User: The target is the heme-degrading monooxygenase HmoA from Actinomycetes.

Target sequence: MIRHIVLFKLAADDDAQRRDDAHEIAARLTALETQIPGIQSIRVDRDLGLVDGHWDVALVSEHDDNAALEAYQVHPAHKEAAAFIATVISDRAVVDYSI

Starting antibody Fv, with each chain numbered sequentially: VH: EVQLVQSGAEVKKPGSSVKVSCKASGGSIRHLVISWVRQAPGQGLEWMGVIIPFLKTTNYAQKFQGRVTITADESTSTAYMELSSLRSEDTAVYYCARTLLLDLSARSWGQGTLVTVSS VL: NFMLTQPHSVSESPGKTVTISCTRSSGSIGDGYVQWYQQRPGSAPTTVIYENDYRPSGVPDRFSGSIDSSSNSASLTISGLKTEDEADYYCQSYDSSSSTVVFGGGTKLTVL

Modelled complex:
Amino acid sequence: MIRHIVLFKLAADDDAQRRDDAHEIAARLTALETQIPGIQSIRVDRDLGLVDGHWDVALVSEHDDNAALEAYQVHPAHKEAAAFIATVISDRAVVDYSI
Amino acid sequence: EVQLVQSGAEVKKPGSSVKVSCKASGGSIRHLVISWVRQAPGQGLEWMGVIIPFLKTTNYAQKFQGRVTITADESTSTAYMELSSLRSEDTAVYYCARTLLLDLSARSWGQGTLVTVSS
Amino acid sequence: NFMLTQPHSVSESPGKTVTISCTRSSGSIGDGYVQWYQQRPGSAPTTVIYENDYRPSGVPDRFSGSIDSSSNSASLTISGLKTEDEADYYCQSYDSSSSTVVFGGGTKLTVL
Repeated sequence: MIRHIVLFKLAADDDAQRRDDAHEIAARLTALETQIPGIQSIRVDRDLGLVDGHWDVALVSEHDDNAALEAYQVHPAHKEAAAFIATVISDRAVVDYSI
Repeated sequence: EVQLVQSGAEVKKPGSSVKVSCKASGGSIRHLVISWVRQAPGQGLEWMGVIIPFLKTTNYAQKFQGRVTITADESTSTAYMELSSLRSEDTAVYYCARTLLLDLSARSWGQGTLVTVSS
Repeated sequence: NFMLTQPHSVSESPGKTVTISCTRSSGSIGDGYVQWYQQRPGSAPTTVIYENDYRPSGVPDRFSGSIDSSSNSASLTISGLKTEDEADYYCQSYDSSSSTVVFGGGTKLTVL
């Protein structure tokens, strides 16, 4: 089983816009669980906002194997979510590992 | 910063249909979630339904199921709400609103379109 | 499915404080975020409170929101009332079970 972790930095400076963008990232990514077969689990959560320099949003998902992870990433529904996310983030980081 | 501009006022006869447009500027409608809300004279806000273009999903309030059709045209960045079999109680101001996907909470509103249904 | 109940009208004098209630009929008020919209006559609604107690940029800090689990309600509180606060106010929440929006019936605020 593969765990896929993605961290996002939000681009907006306005607090209300940042909250909306974080919620939309989470809502659009968690909607994929019902649209893409082979996702074992998916969670998207905000940073607590207590420490300067922390990233803003975290995705944690689990997939059966690397082929399932690749199928998830190229799925049309994932591409739609990624296109939106690209409009509201300034950076992202990814770690994939076996569990 | 998405602005929503709606089509002009309409006067309709009972039994006819109306189609109200809502043009989005400042962003592609492809990524937007658009709700339609109406308000009869002197009455409160009444949610009619939503279109989520990127999920190819519509959902309608039960009261309007079968009479309302909500669509989106990505090439013109325009959403539409069509209400059929009009009655005098359908006289209202019709609003489109850009909402979050999370909870369909509105963040910006169109200016409203008055639809008057009279014989 | 649930309903949100608001008083039909409230009134208060300039400089005073008013609270507008929004009571949820079934399930928990905490099951979904509550928004508050202001609508002046002849105008589209605008958001004054989102996510229970946050203000959009440009909304004065005399507007505040809260939720109370014991009464199963949300409240909009406006302190230091001004005549420009005279408007209709609507609460709104989301019914996740049916993926629908629920509005309160609206409250007409009069500032005497």

Expert: The structures and binding effects discussed here are computed rather than measured, so they may be mistaken.

User: What does the first step, VH L102G, do?

Expert: It underperforms the starting design by a wide margin in silico. In CDR-H3, VH L102 rests against target H23 and A27 and makes a backbone hydrogen bond to E24. With glycine, no reliable binding pose emerges. Removing the side chain probably both empties that patch and loosens the loop.

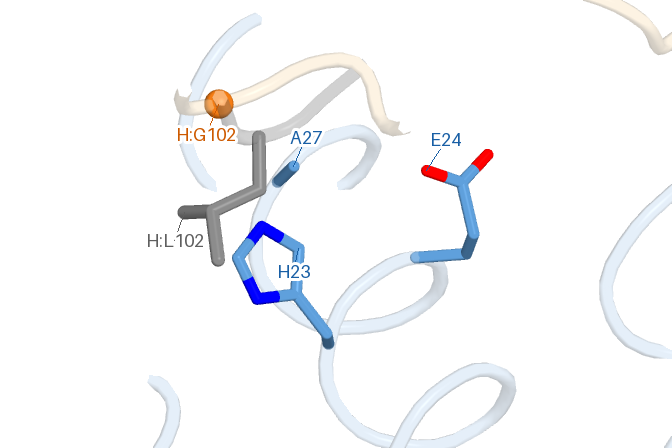
VH L102G is shown with the old side chain in gray, the new residue in orange and target H23, E24 and A27 in blue. These views use one predicted model apiece and draw its polar contacts as dashes; the text follows the consensus of the predictions, so the two can differ.

User: What about VH V33S, in CDR-H1?

Expert: This replacement also falls far behind in silico. VH V33 only grazes target R28, yet the serine variant cannot be placed on the target with confidence. So light a contact does not explain the loss; valine may help support the neighboring loops.

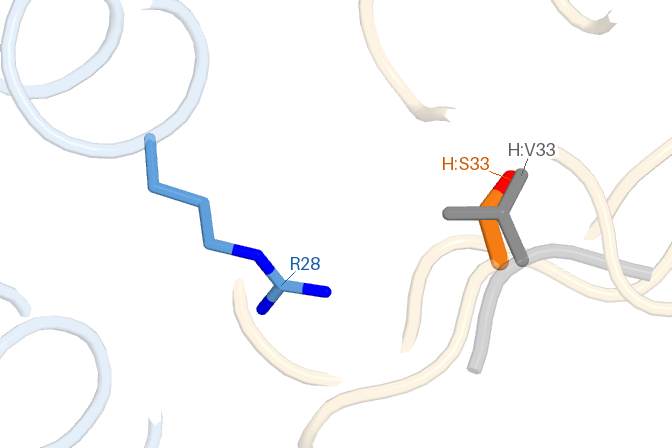
VH V33S appears beside target R28.

User: And VH V33L?

Expert: Leucine underperforms in silico, though less severely than serine. Valine's faint contact with target R28 gives way to an uncertain pose. Keeping a hydrophobic side chain may soften the loss, but size or branching seems to matter too.

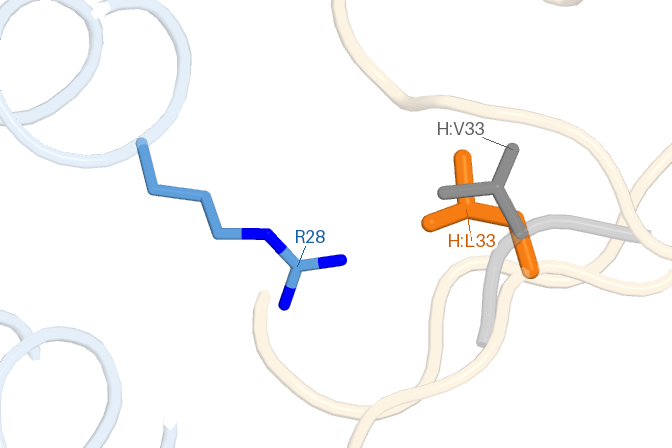
VH V33L is drawn with target R28.

User: How does VH L101F fare in CDR-H3?

Expert: It outperforms the starting design in silico and becomes the parent sequence. Leucine lies against target A27 and R28, with a backbone hydrogen bond to E24. Phenylalanine keeps all of these and also reaches A31, although VL E51 stops packing against target H23. The ring plausibly covers more of the helix where small alanines leave room.

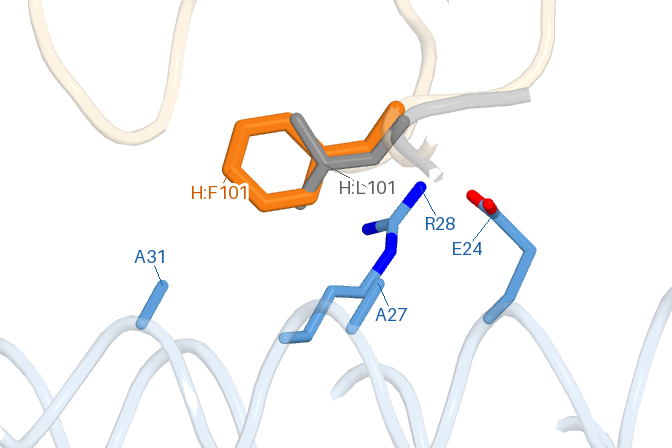
VH L101F is shown among target E24, A27, R28 and A31.

User: What happens with VL Y50W?

Expert: In silico, it heavily underperforms the new parent sequence. This framework tyrosine sits against target A16 and R19, whereas tryptophan yields no dependable pose. The larger ring may not fit, or the lost hydroxyl may matter.

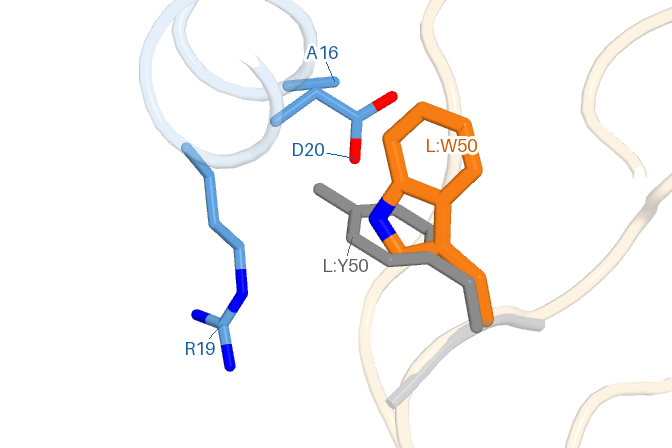
VL Y50W appears with target A16, R19 and D20.

User: What does VL S57D do in CDR-L2?

Expert: It ties with the parent sequence in silico and is not kept. Serine donates a hydrogen bond to target D14; aspartate instead sets a negative charge beside that acidic residue. This looks unfavorable, but D14 lies in a loop, where movement or water might ease the repulsion.

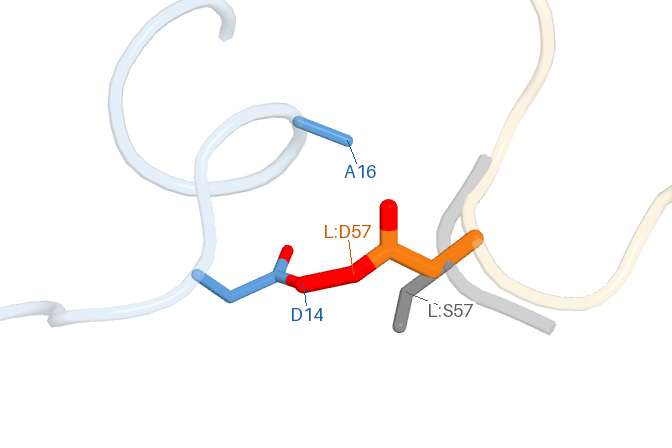
VL S57D is drawn near target D14 and A16.

User: How about VH V33Y?

Expert: Tyrosine underperforms sharply in silico. Where valine brushes target R28, the aromatic variant has no trustworthy pose. With serine, leucine and tyrosine all behind valine, this position seems to suit a compact, branched hydrophobic residue.

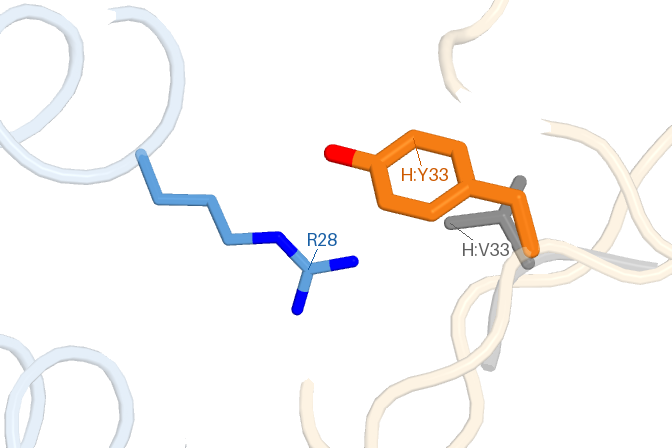
VH V33Y is laid onto the earlier design's pose beside target R28.

User: What comes of VH R107F, in CDR-H3?

Expert: The result is far below the parent sequence in silico. Arginine leans on target D20 and forms a salt bridge with it. Phenylalanine cannot pair with that charge, which may be why no convincing complex is predicted.

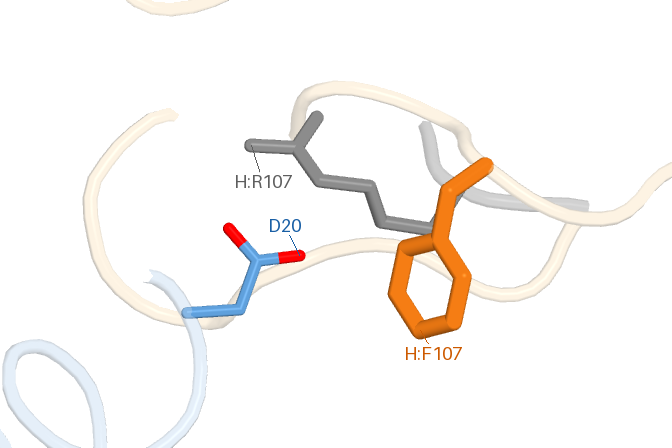
VH R107F is overlaid on the earlier design's pose with target D20.

User: And the step to VL S57G?

Expert: Performance is essentially unchanged in silico, so serine stays. Glycine gives up the hydrogen bond to target D14 and only skims A16. Together with the aspartate result, this suggests that the bond adds little to predicted binding.

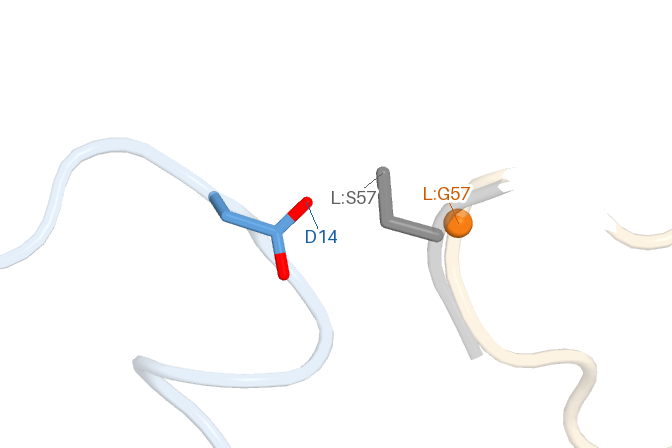
VL S57G is shown with target D14.

User: What does VH L100R do in CDR-H3?

Expert: It greatly underperforms in silico. Leucine nestles against target D20 and E24, and although arginine might seem a natural partner for those acids, its variant finds no reliable pose. The site may depend more on leucine's shape than on complementary charge.

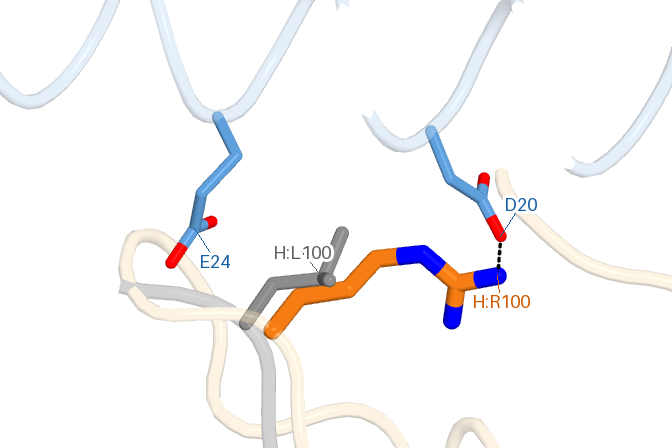
VH L100R appears beside target D20 and E24.

User: How does VH R107N compare?

Expert: Asparagine trails the parent sequence by a long way in silico. It is neutral and shorter than arginine, so it cannot reproduce the salt bridge to target D20, and the pose is unresolved. Since phenylalanine also loses, positive charge and reach are probably what count.

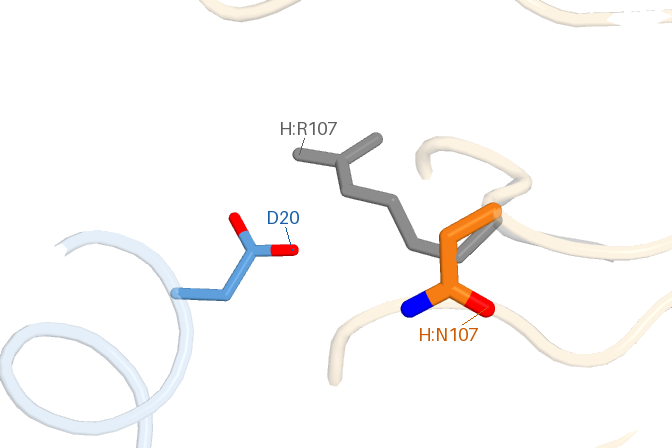
VH R107N is placed on the earlier design's pose near target D20.

User: What about VH F101H?

Expert: This step underperforms substantially in silico. Phenylalanine covers target A27, R28 and A31 while hydrogen bonding through the backbone to E24; histidine gives no credible pose. Its smaller, more polar ring is likely a poor match for the alanine patch.

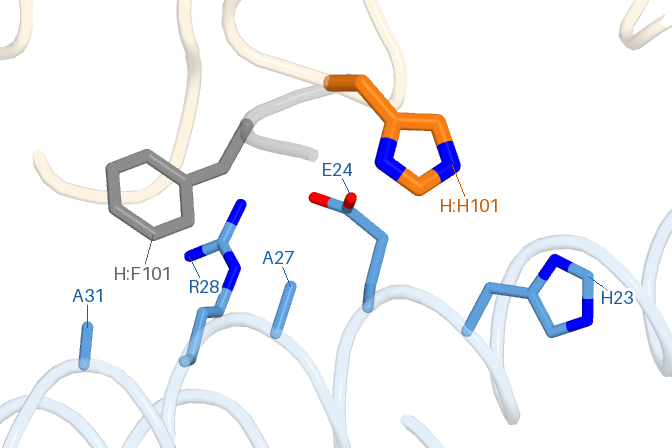
VH F101H is superimposed on the earlier design's pose with target H23, E24, A27, R28 and A31.

User: And VH F101E?

Expert: Glutamate, too, underperforms by a large margin in silico, so VH F101 remains. The ring's contacts with target A27, R28 and A31 give way to an uncertain pose. An acid could in principle pair with R28, but burying it against alanines and near target E24 probably costs more.

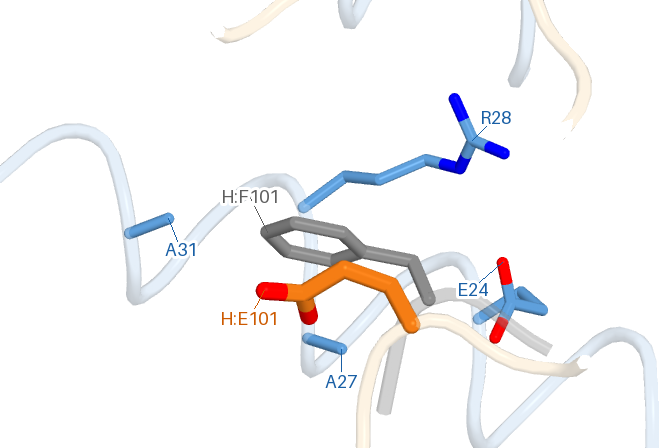
VH F101E is drawn among target E24, A27, R28 and A31.

User: What happens with VH S28I, in CDR-H1?

Expert: It outperforms in silico and joins VH L101F in the parent sequence. Neither serine nor isoleucine touches the target consistently. Elsewhere, VH R107 loses its packing against target D20 but keeps the salt bridge. These contacts do not explain the gain, though an effect on loop shape is possible.

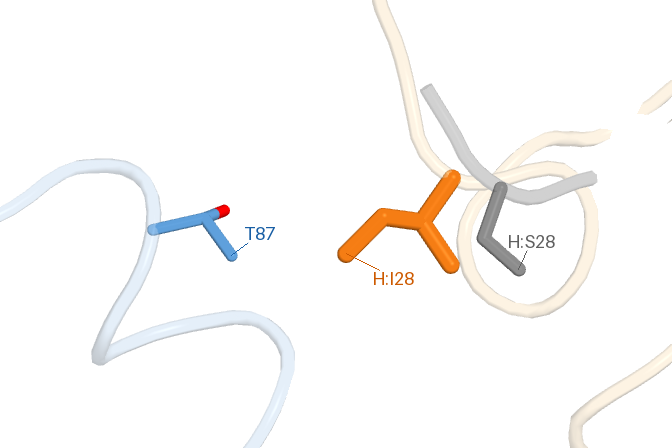
VH S28I is shown with target T87.

User: How does VH R30H fare in the same loop?

Expert: Against the updated parent sequence, it underperforms in silico. Arginine lies along target E80 and forms a salt bridge with it. Histidine still touches E80 but offers a hydrogen bond instead, while VH R107 regains its packing against target D20. The charge pair appears to be worth more than the hydrogen bond.

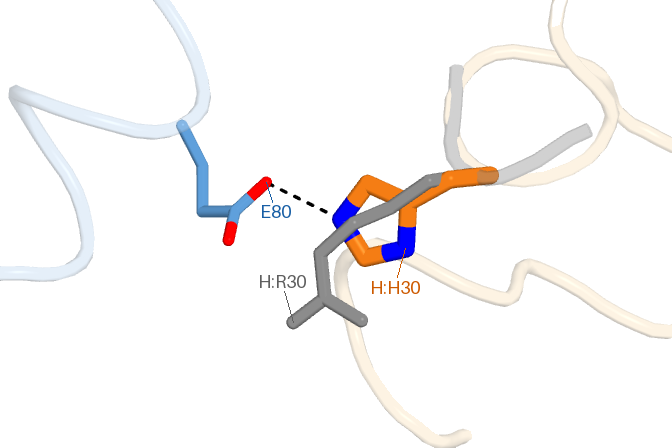
VH R30H appears next to target E80.

User: What does VH F54R do in CDR-H2?

Expert: It underperforms drastically in silico. Phenylalanine fits against target R28 and E80, and arginine leaves the complex without a dependable pose. Any attraction to E80 may be outweighed by repulsion from R28 and the loss of the ring.

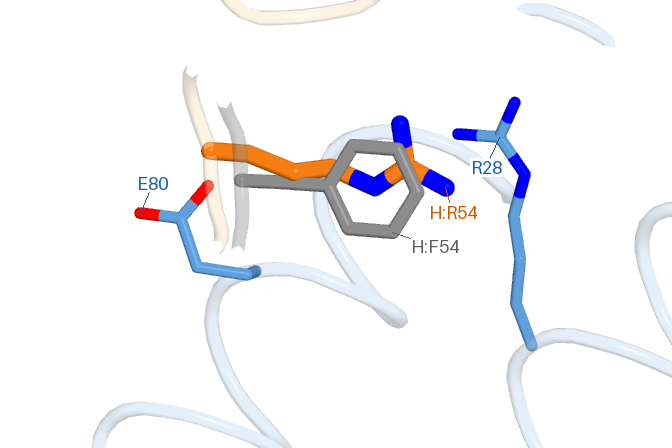
VH F54R is laid onto the earlier design's pose with target R28 and E80.

User: What about VL G32N, in CDR-L1?

Expert: It comes out level in silico and is not carried forward. Neither residue makes a lasting target contact. VH R107 again settles against target D20, with no evident benefit.

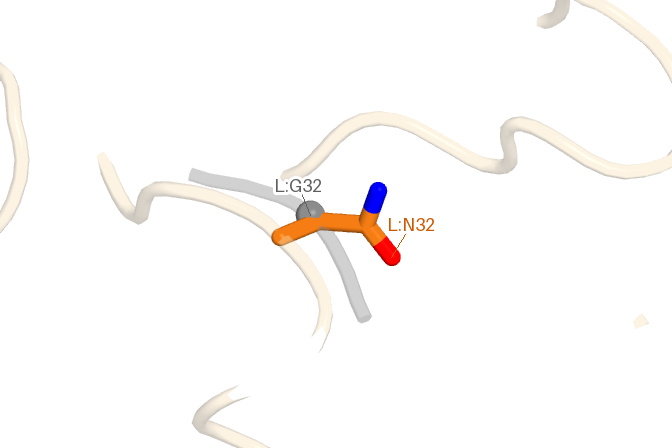
VL G32N is shown with no target residue close enough to draw.

User: And VL D31S, beside it?

Expert: This replacement roughly matches the parent sequence in silico, so aspartate stays. The position has no persistent target contact before or after, suggesting that its charge matters little. The packing of VH R107 against target D20 returns here as well.

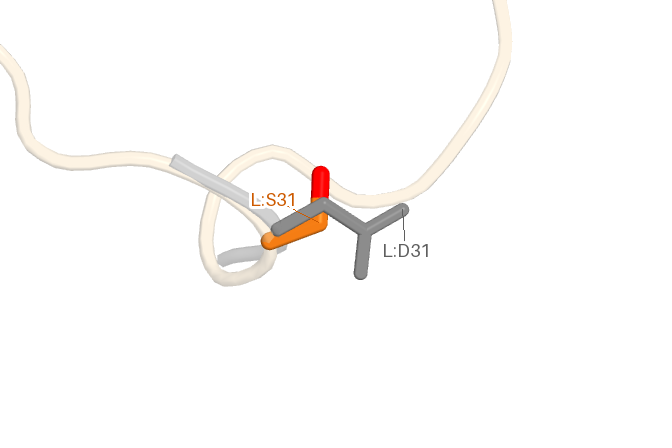
VL D31S appears with no target residue near enough to include.

User: Which design is best overall, and what does this target want from a binder?

Expert: The best carries VH S28I and VH L101F: VH: EVQLVQSGAEVKKPGSSVKVSCKASGGIIRHLVISWVRQAPGQGLEWMGVIIPFLKTTNYAQKFQGRVTITADESTSTAYMELSSLRSEDTAVYYCARTLFLDLSARSWGQGTLVTVSS VL: NFMLTQPHSVSESPGKTVTISCTRSSGSIGDGYVQWYQQRPGSAPTTVIYENDYRPSGVPDRFSGSIDSSSNSASLTISGLKTEDEADYYCQSYDSSSSTVVFGGGTKLTVL

It far outperforms the starting design in silico, with moderate confidence in its predicted interface.

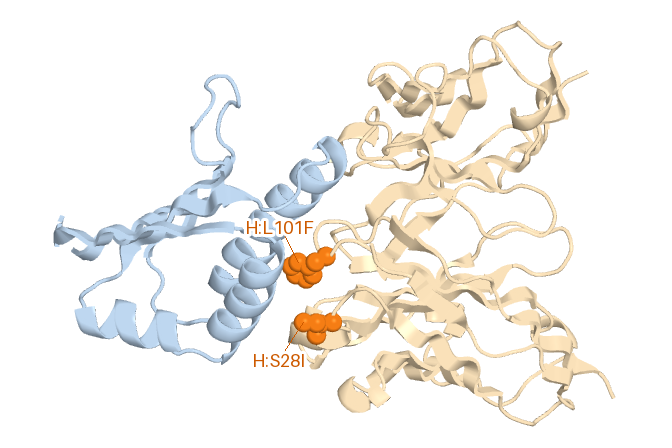
The whole final complex shows the target in pale blue, the binder in pale orange and the side chains changed by VH S28I and L101F as orange spheres.

The predictions favor a hydrophobic CDR-H3 lying along the target helix from D20 to A31: leucine at VH 100 and 102, phenylalanine at VH 101, and backbone hydrogen bonds to target E24. Around it, they favor arginines at VH 107 and 30 to pair with target D20 and E80, phenylalanine at VH 54 against target R28 and E80, and tyrosine over tryptophan at VL 50. Valine at VH 33 and isoleucine at VH 28 are preferred despite little or no direct contact.

VH H31 meets target R28, A83 and F84, VL E51 meets target R19 and H23, and VL Y54 also meets R19, but no step tests these positions. VL 31, 32 and 57 tolerate the replacements tried without gain.

The predictions argue against stripping or polarizing the hydrophobic CDR-H3 side chains, giving up either arginine salt bridge, enlarging VH 33, or replacing a well-fitted hydrophobic residue with a charged one merely because an opposite charge lies nearby.